Mutating a helical minibinder against the DsbD N-terminal domain

The starting design was a 74-residue minibinder with three helices, aimed at a thiol:disulfide interchange protein DsbD N-terminal domain-containing protein from Acidobacteriota. All structures and outcomes described here were computed, and none was measured.

Target sequence: MNAMRLGLCALILAGFAAAQDFPPGSRAPSIEYFPPEITTVYRGHAKPVQLQFRIASGFHINSNRPKQEYLKKTELKLDAPTDIAILKVTYPAGEDRSFPFSPDEKLSVYTGDFAVAVSVRPLKTVLPTKYAVHGTLKYQACDNAACYPPKQMPVSFEIKVVKDPNANKRRNPAQSPHAHR

Starting binder sequence: EEEEEEEEEEDDDDGGGRRRRVTIRELRRRIRFILRYIERIRGLPETTPEDREEIRELERIVERFERRLRRRER

The binder lay across a patch made mostly of target loops. Its second helix ran from the target's acidic Asp104 and Glu105, past Tyr70, to the stretch from Gln140 to Pro149. Its third helix met the target's Glu69, Tyr70 and Lys72. Each variant carried mutations in the binder and was compared with the template, the best design up to that point.

1. The first variant changed glutamate 4 to glutamine, and predicted binding held. This position in the first helix made no lasting contact with the target as either the acid or the amide, so the lost charge had no partner to miss it. The template was kept.

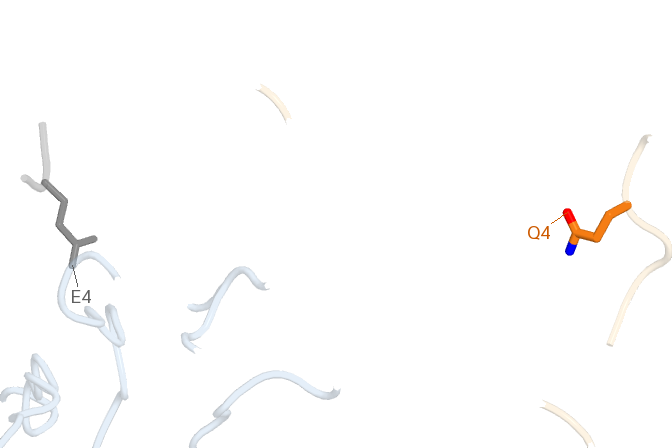
Glutamate 4 to glutamine, with the old binder laid onto the new pose and no target residue near enough to draw; close-ups show old side chains in gray, new ones in orange and target residues in blue. Throughout, dashed lines are the polar contacts of just the one model drawn; the text goes by what most predictions agree on, which may be fewer bonds.

2. For glutamate 4 to lysine together with leucine 44 to lysine, predicted binding was lower. Leu44, in the loop after the second helix, had rested against the target's Pro149, and the variant could not be placed reliably. A charged lysine is a poor partner for a proline ring, which makes position 44 the likelier cause, though it was not changed alone. Both mutations were dropped.

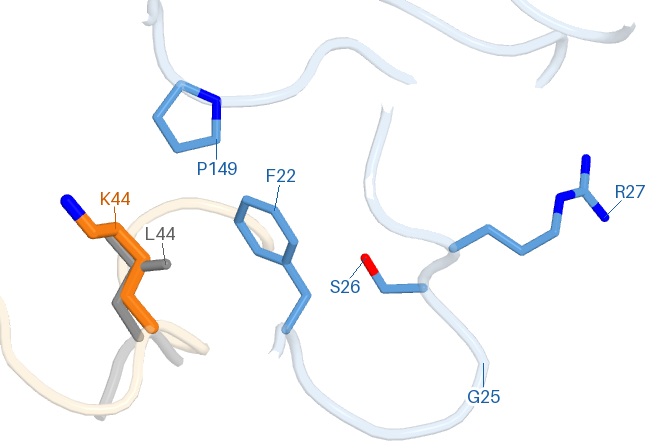
Leucine 44 to lysine, with target Phe22, Gly25, Ser26, Arg27 and Pro149.

3. From arginine 20 to histidine and arginine 36 to lysine, no effect on affinity was expected. Position 20 stayed clear of the target. Arg36 had only grazed the target's Ala146, whereas Lys36 settled against it, and the binder shifted so that its Phe33 reached that alanine too. These added contacts brought no evident gain, and the template stood.

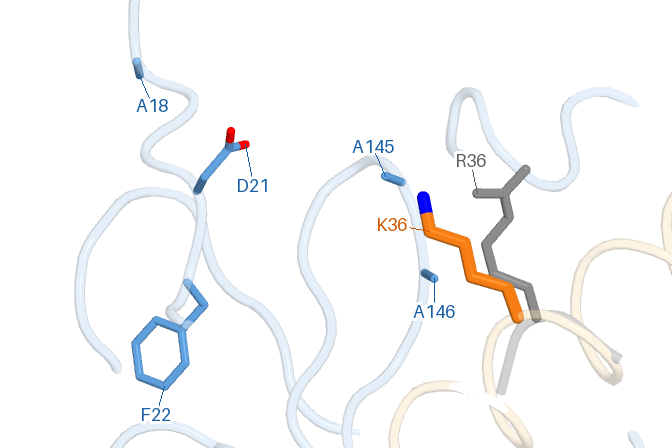
Arginine 36 to lysine, with target Ala18, Asp21, Phe22, Ala145 and Ala146.

4. Swapped into the template, arginine 30 to leucine impaired modelled binding. Arg30, on the second helix, had lain against the target's Tyr70 and Glu105 and formed a salt bridge with the glutamate. Leucine is shorter and has no charge to offer that acid, which may explain why no dependable pose emerged. Arginine was retained.

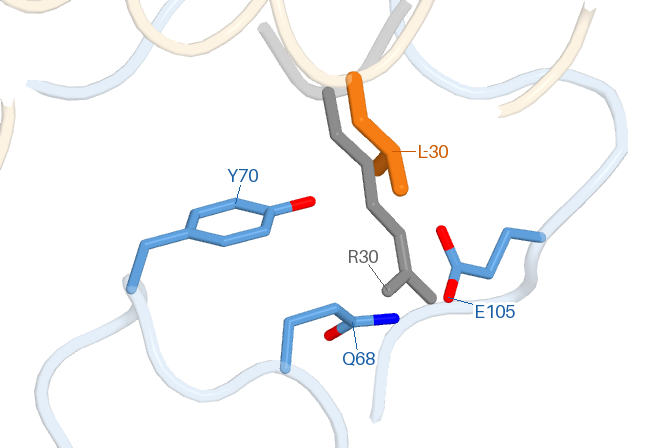
Arginine 30 to leucine, with target Gln68, Tyr70 and Glu105.

5. Arginine 25 to methionine with glycine 43 to methionine left the binder about equally potent in the predictions. Position 25 gave up its salt bridge to the target's Asp104, while Met43, at the far end of the same helix, found the target's Pro24. The two effects may have cancelled, or both may have been small. Neither mutation was kept.

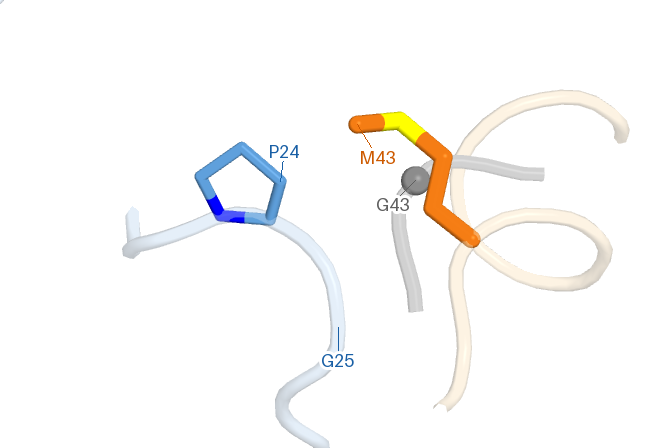
Glycine 43 to methionine, with target Pro24 and Gly25.

6. The next variant combined glutamate 4 to asparagine and glutamate 8 to threonine, and computed binding held. Neither first-helix position engaged the target before or after. Elsewhere, the binder's Glu57 gained a salt bridge to the target's Lys72, without apparent benefit. The template was unchanged.

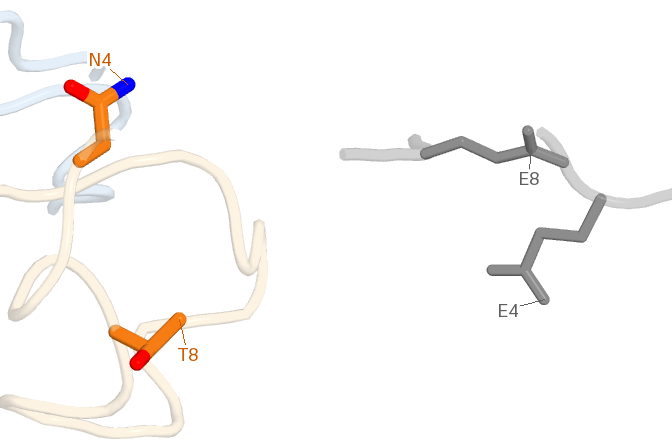
Glutamate 4 to asparagine and glutamate 8 to threonine, with the old binder laid onto the new pose and no target residue in range.

7. For glutamate 4 to aspartate, predicted binding was steady. The shorter acid stayed out of contact, as glutamine and asparagine had, suggesting that this position had little to do with recognition. Glu4 remained.

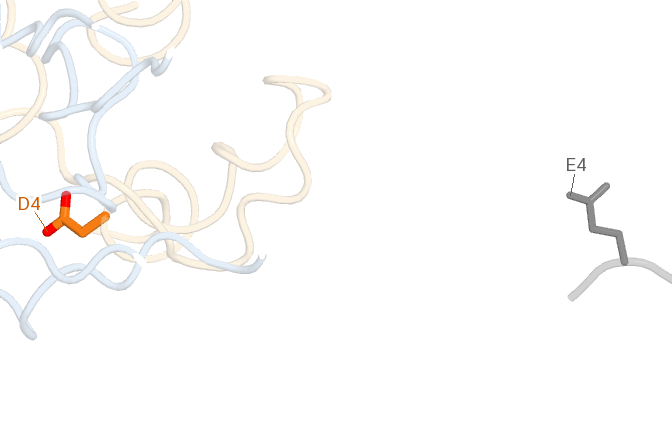
Glutamate 4 to aspartate, with the old binder laid onto the new pose and no target residue close enough to show.

8. The computed effect on affinity of arginine 36 to tryptophan plus arginine 40 to methionine was severely detrimental. Arg36 had merely brushed the target, but Arg40 had formed a salt bridge with the target's Asp143, hydrogen-bonded to the backbone of Ala146 and Cys147, and lain along those residues and Tyr148. Methionine can imitate arginine's long stem but not its charged, hydrogen-bonding tip, and tryptophan added bulk one turn away. The variant had no trustworthy pose and was discarded, with the blame undivided between the mutations.

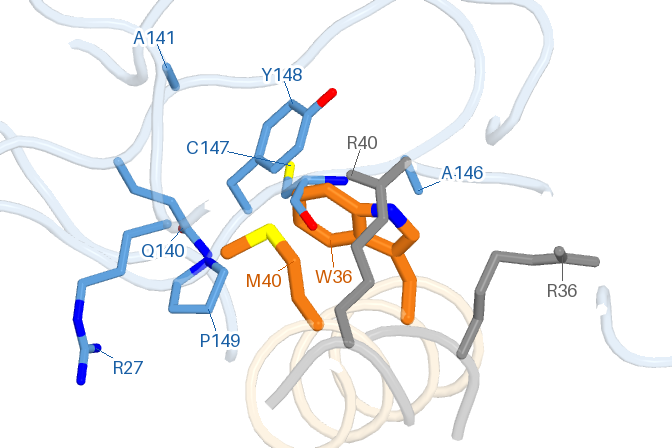
Arginine 36 to tryptophan and arginine 40 to methionine, with the variant laid onto the earlier pose beside target Arg27, Gln140, Ala141 and Ala146 through Pro149.

9. Introduced into the template, tyrosine 37 to histidine weakened predicted binding. Tyr37, on the second helix, had hydrogen-bonded to the target's Gln140 while leaning on Pro149. The smaller histidine probably could not do both jobs, although the modelled complex was too uncertain to show this. Tyrosine stayed.

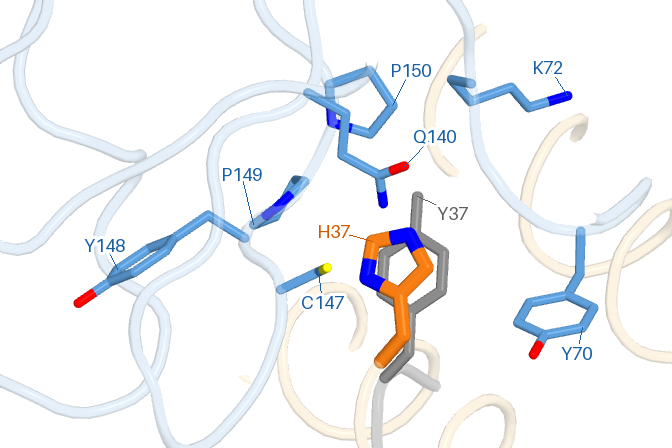
Tyrosine 37 to histidine, with target Tyr70, Lys72, Gln140 and Cys147 through Pro150.

10. Arginine 30 to isoleucine with aspartate 51 to serine rendered the binder less potent in the model. No reliable placement was found. Asp51, on the third helix, had no regular partner in this template, whereas isoleucine, like leucine earlier, could not replace Arg30's salt bridge to the target's Glu105. That parallel pointed to position 30 without clearing the serine. Both were set aside.

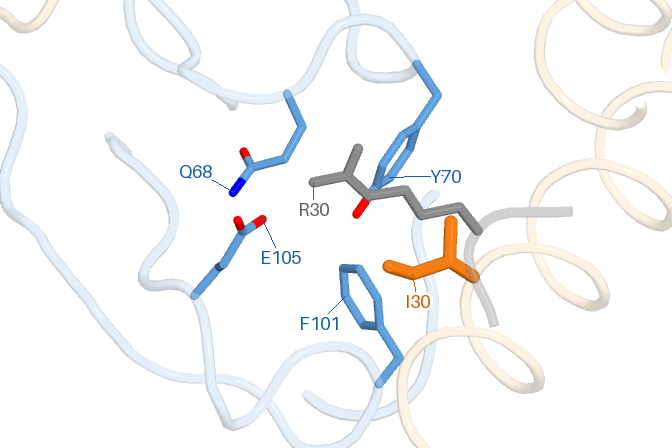
Arginine 30 to isoleucine, with target Gln68, Tyr70, Phe101 and Glu105.

11. Arginine 36 to phenylalanine was tested alone, and predicted binding worsened. The pose became uncertain, a result that Arg36's faint contact with the target's Ala146 did not explain. Since lysine had been tolerated, the position may suit a flexible, positive side chain better than a rigid ring. Tryptophan could therefore have contributed to the loss in variant 8. Arg36 was kept.

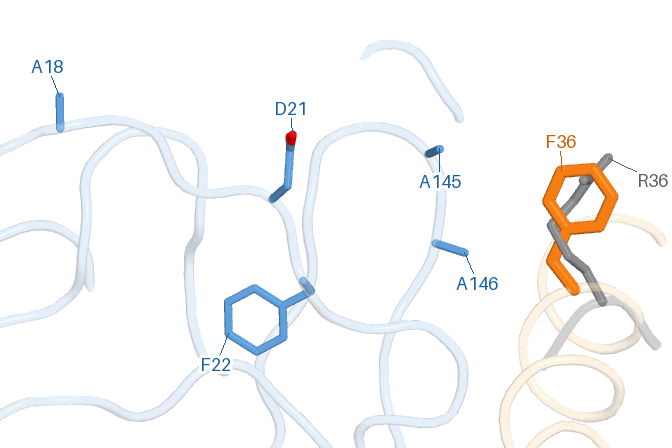
Arginine 36 to phenylalanine, with target Ala18, Asp21, Phe22, Ala145 and Ala146.

12. For glutamate 26 to arginine together with arginine 29 to tyrosine, predicted binding was higher. Glu26 had held a negative charge close to the target's Glu105. Arg26 kept contact with that residue, removed the like-charge pairing and hydrogen-bonded to the backbone of the target's Asp104. Tyr29 gave up a salt bridge to Asp104 but still covered the target's Pro103, a natural partner for an aromatic ring. The pose shifted, and the binder's Arg36 gained a hydrogen bond to the backbone of the target's Ala145. Relief of repulsion was a plausible cause, but neither mutation was isolated. This variant became the template.

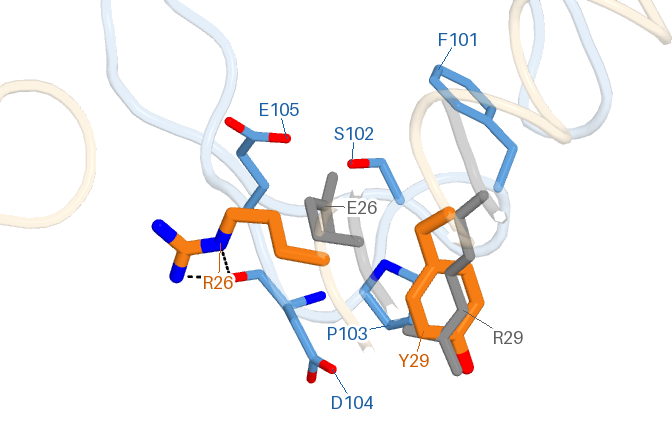
Glutamate 26 to arginine and arginine 29 to tyrosine, with target Phe101 through Glu105.

13. The expected effect on affinity of glutamate 54 to leucine was beneficial. This third-helix position traded a salt bridge with the target's Lys72 for nonpolar contact with its Pro150, and the binder's Glu57 took over the lysine. The design thus seemed to gain a hydrophobic contact while keeping the charge paired. It came out ahead despite losing Arg36's new hydrogen bond and Tyr37's contact with the target's Pro149. Leu54 was carried forward.

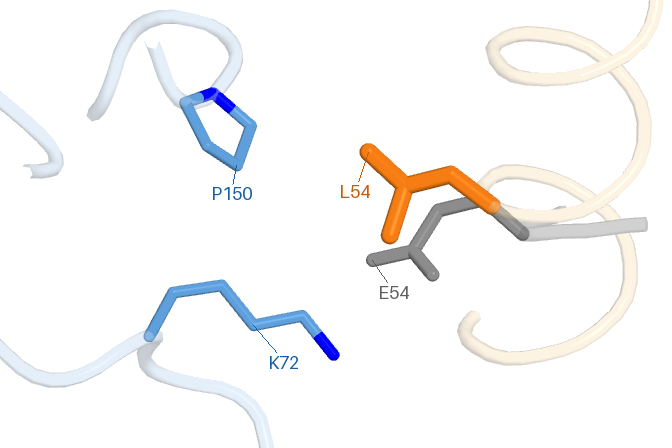
Glutamate 54 to leucine, with target Lys72 and Pro150.

14. Placed in the new template, glutamate 5 to leucine did not appreciably alter modelled binding. Neither residue held any contact from this first-helix position, so leucine had no target surface to cover. The mutation was not adopted.

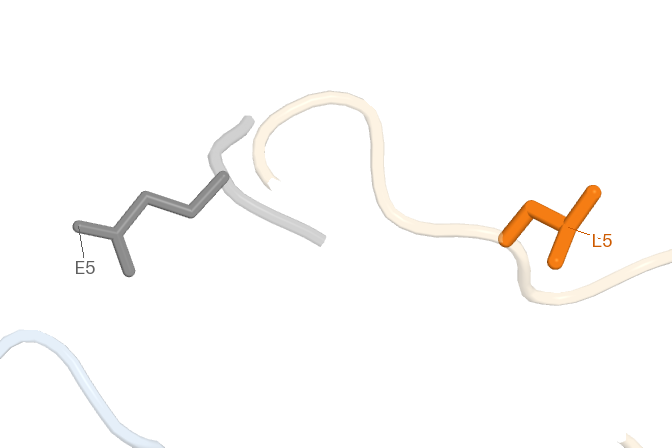
Glutamate 5 to leucine, with the old binder laid onto the new pose and no target residue within drawing distance.

15. Proline 45 to glycine with phenylalanine 65 to tyrosine made the binder more potent in the predictions. On the third helix, Tyr65 preserved the ring contact with the target's Tyr70 and added a hydrogen bond to its Glu69, which phenylalanine, lacking a hydroxyl, could not make. Position 45 touched the target in neither form, but glycine may have let the loop relax: the binder's Leu44 gained contact with the target's Pro149, and its Tyr37 with Cys147. Either mutation could have helped, and both entered the template.

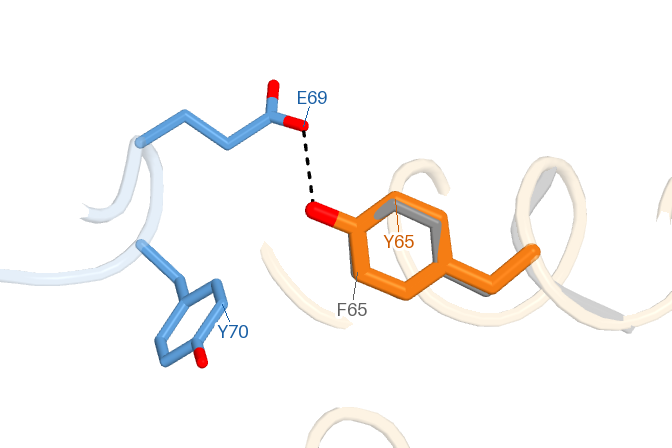
Phenylalanine 65 to tyrosine, with target Glu69 and Tyr70.

16. Glutamate 46 to valine was paired with tyrosine 65 to tryptophan, and predicted binding worsened sharply. In the template, the backbone of the loop residue Glu46 had hydrogen-bonded to the target's Arg27, a link that Val46 lacked. Trp65 still met the target's Tyr70 but lost the bond to Glu69, and the binder's Arg30 came away from Tyr70. The larger ring may have disturbed the side chains gathered there. The template was retained.

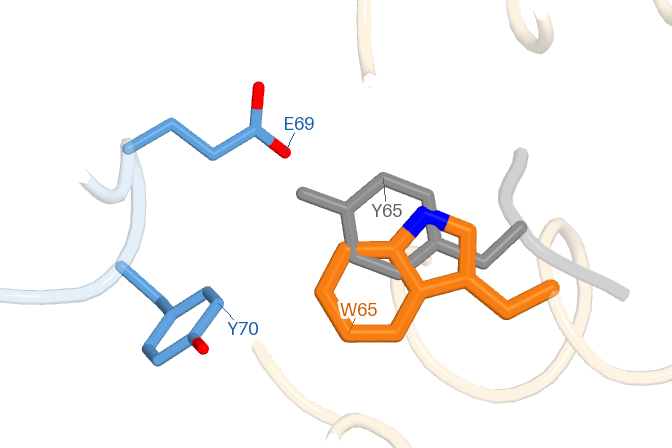
Tyrosine 65 to tryptophan, with target Glu69 and Tyr70.

17. For glutamate 46 to proline, computed binding was steady. The backbone hydrogen bond to the target's Arg27 gave way to a glancing contact, so that bond appeared dispensable. This cast more suspicion on tryptophan in the previous variant, although valine and proline need not behave alike. Glu46 stayed.

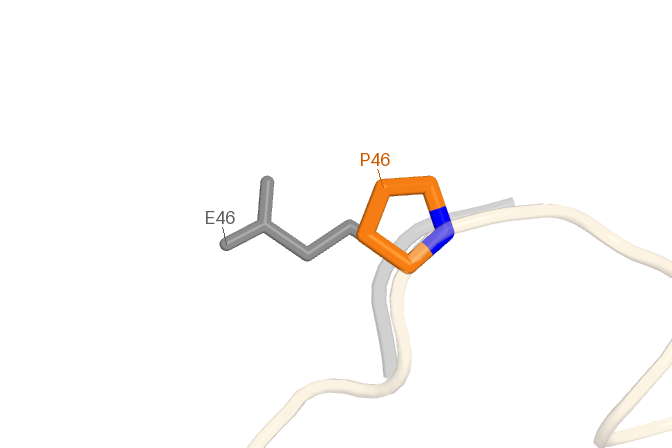
Glutamate 46 to proline, with no target residue near enough to draw.

18. The predicted effect on affinity of isoleucine 41 to lysine plus aspartate 51 to tryptophan was strongly detrimental. Ile41, on the second helix, had sat against the target's Pro149, and Asp51 by now formed a salt bridge with the target's Arg27. One mutation put a charge at a nonpolar contact and the other replaced a paired charge with a bulky ring. No convincing pose remained, and either could have been responsible. Both were rejected.

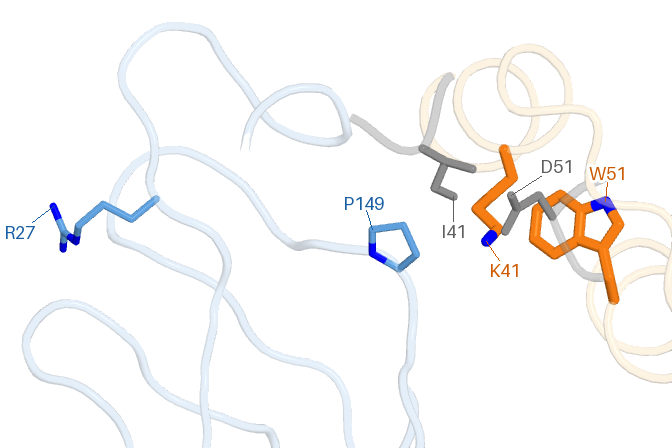
Isoleucine 41 to lysine and aspartate 51 to tryptophan, with target Arg27 and Pro149.

The best design overall was variant 15, which had a confidently modelled interface and was predicted to bind far better than the start. It carried glutamate 26 to arginine, arginine 29 to tyrosine, proline 45 to glycine, glutamate 54 to leucine and phenylalanine 65 to tyrosine. Not every contact gained along the way survived: Arg26's backbone hydrogen bond and Leu54's contact with the target's Pro150 were absent from its model.

Final binder sequence: EEEEEEEEEEDDDDGGGRRRRVTIRRLRYRIRFILRYIERIRGLGETTPEDRELIRELERIVERYERRLRRRER

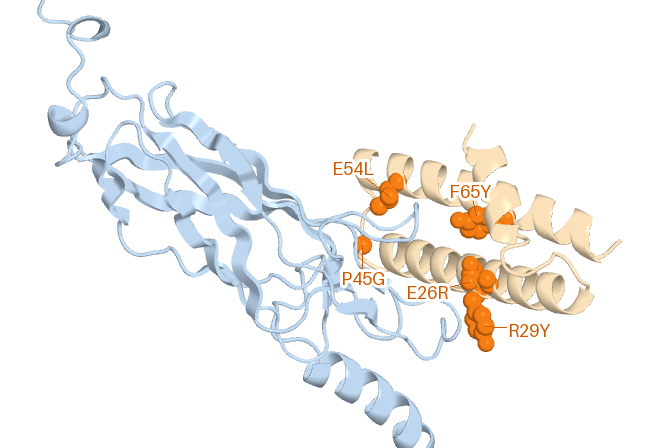
The whole final complex, with the target in pale blue, the binder in pale orange and side chains that differ from the start as orange spheres.

Against this target, the predictions favored a nonpolar center bordered by matched charges. The target's Tyr70 was covered by the binder's Phe33, Ile34, Ile61 and Tyr65, and its Pro149 by the aliphatic Ile41 and Leu44. Tyrosine suited binder positions 37 and 65, where it offered both a ring and a hydrogen bond, to the target's Gln140 and Glu69 respectively. Leucine was preferred over glutamate at 54.

Around that center, the predictions favored arginine at binder position 30 for the target's Glu105 and at 40 for its Asp143 and the neighboring backbone. Arg26 and Tyr29 were favored as a pair along the target loop from Pro103 to Glu105. The binder's Asp51, Glu57 and Arg64 complemented the target's Arg27, Lys72 and Glu69, while the first-helix positions tested offered no gain.

The predictions argued against a short hydrophobic side chain at binder position 30, an aromatic ring at 36 and histidine at 37. Less certainly, because these changes came only in pairs, they also disfavored an acid at 26, methionine at 40, lysine at 41 or 44, and tryptophan at 51 or 65.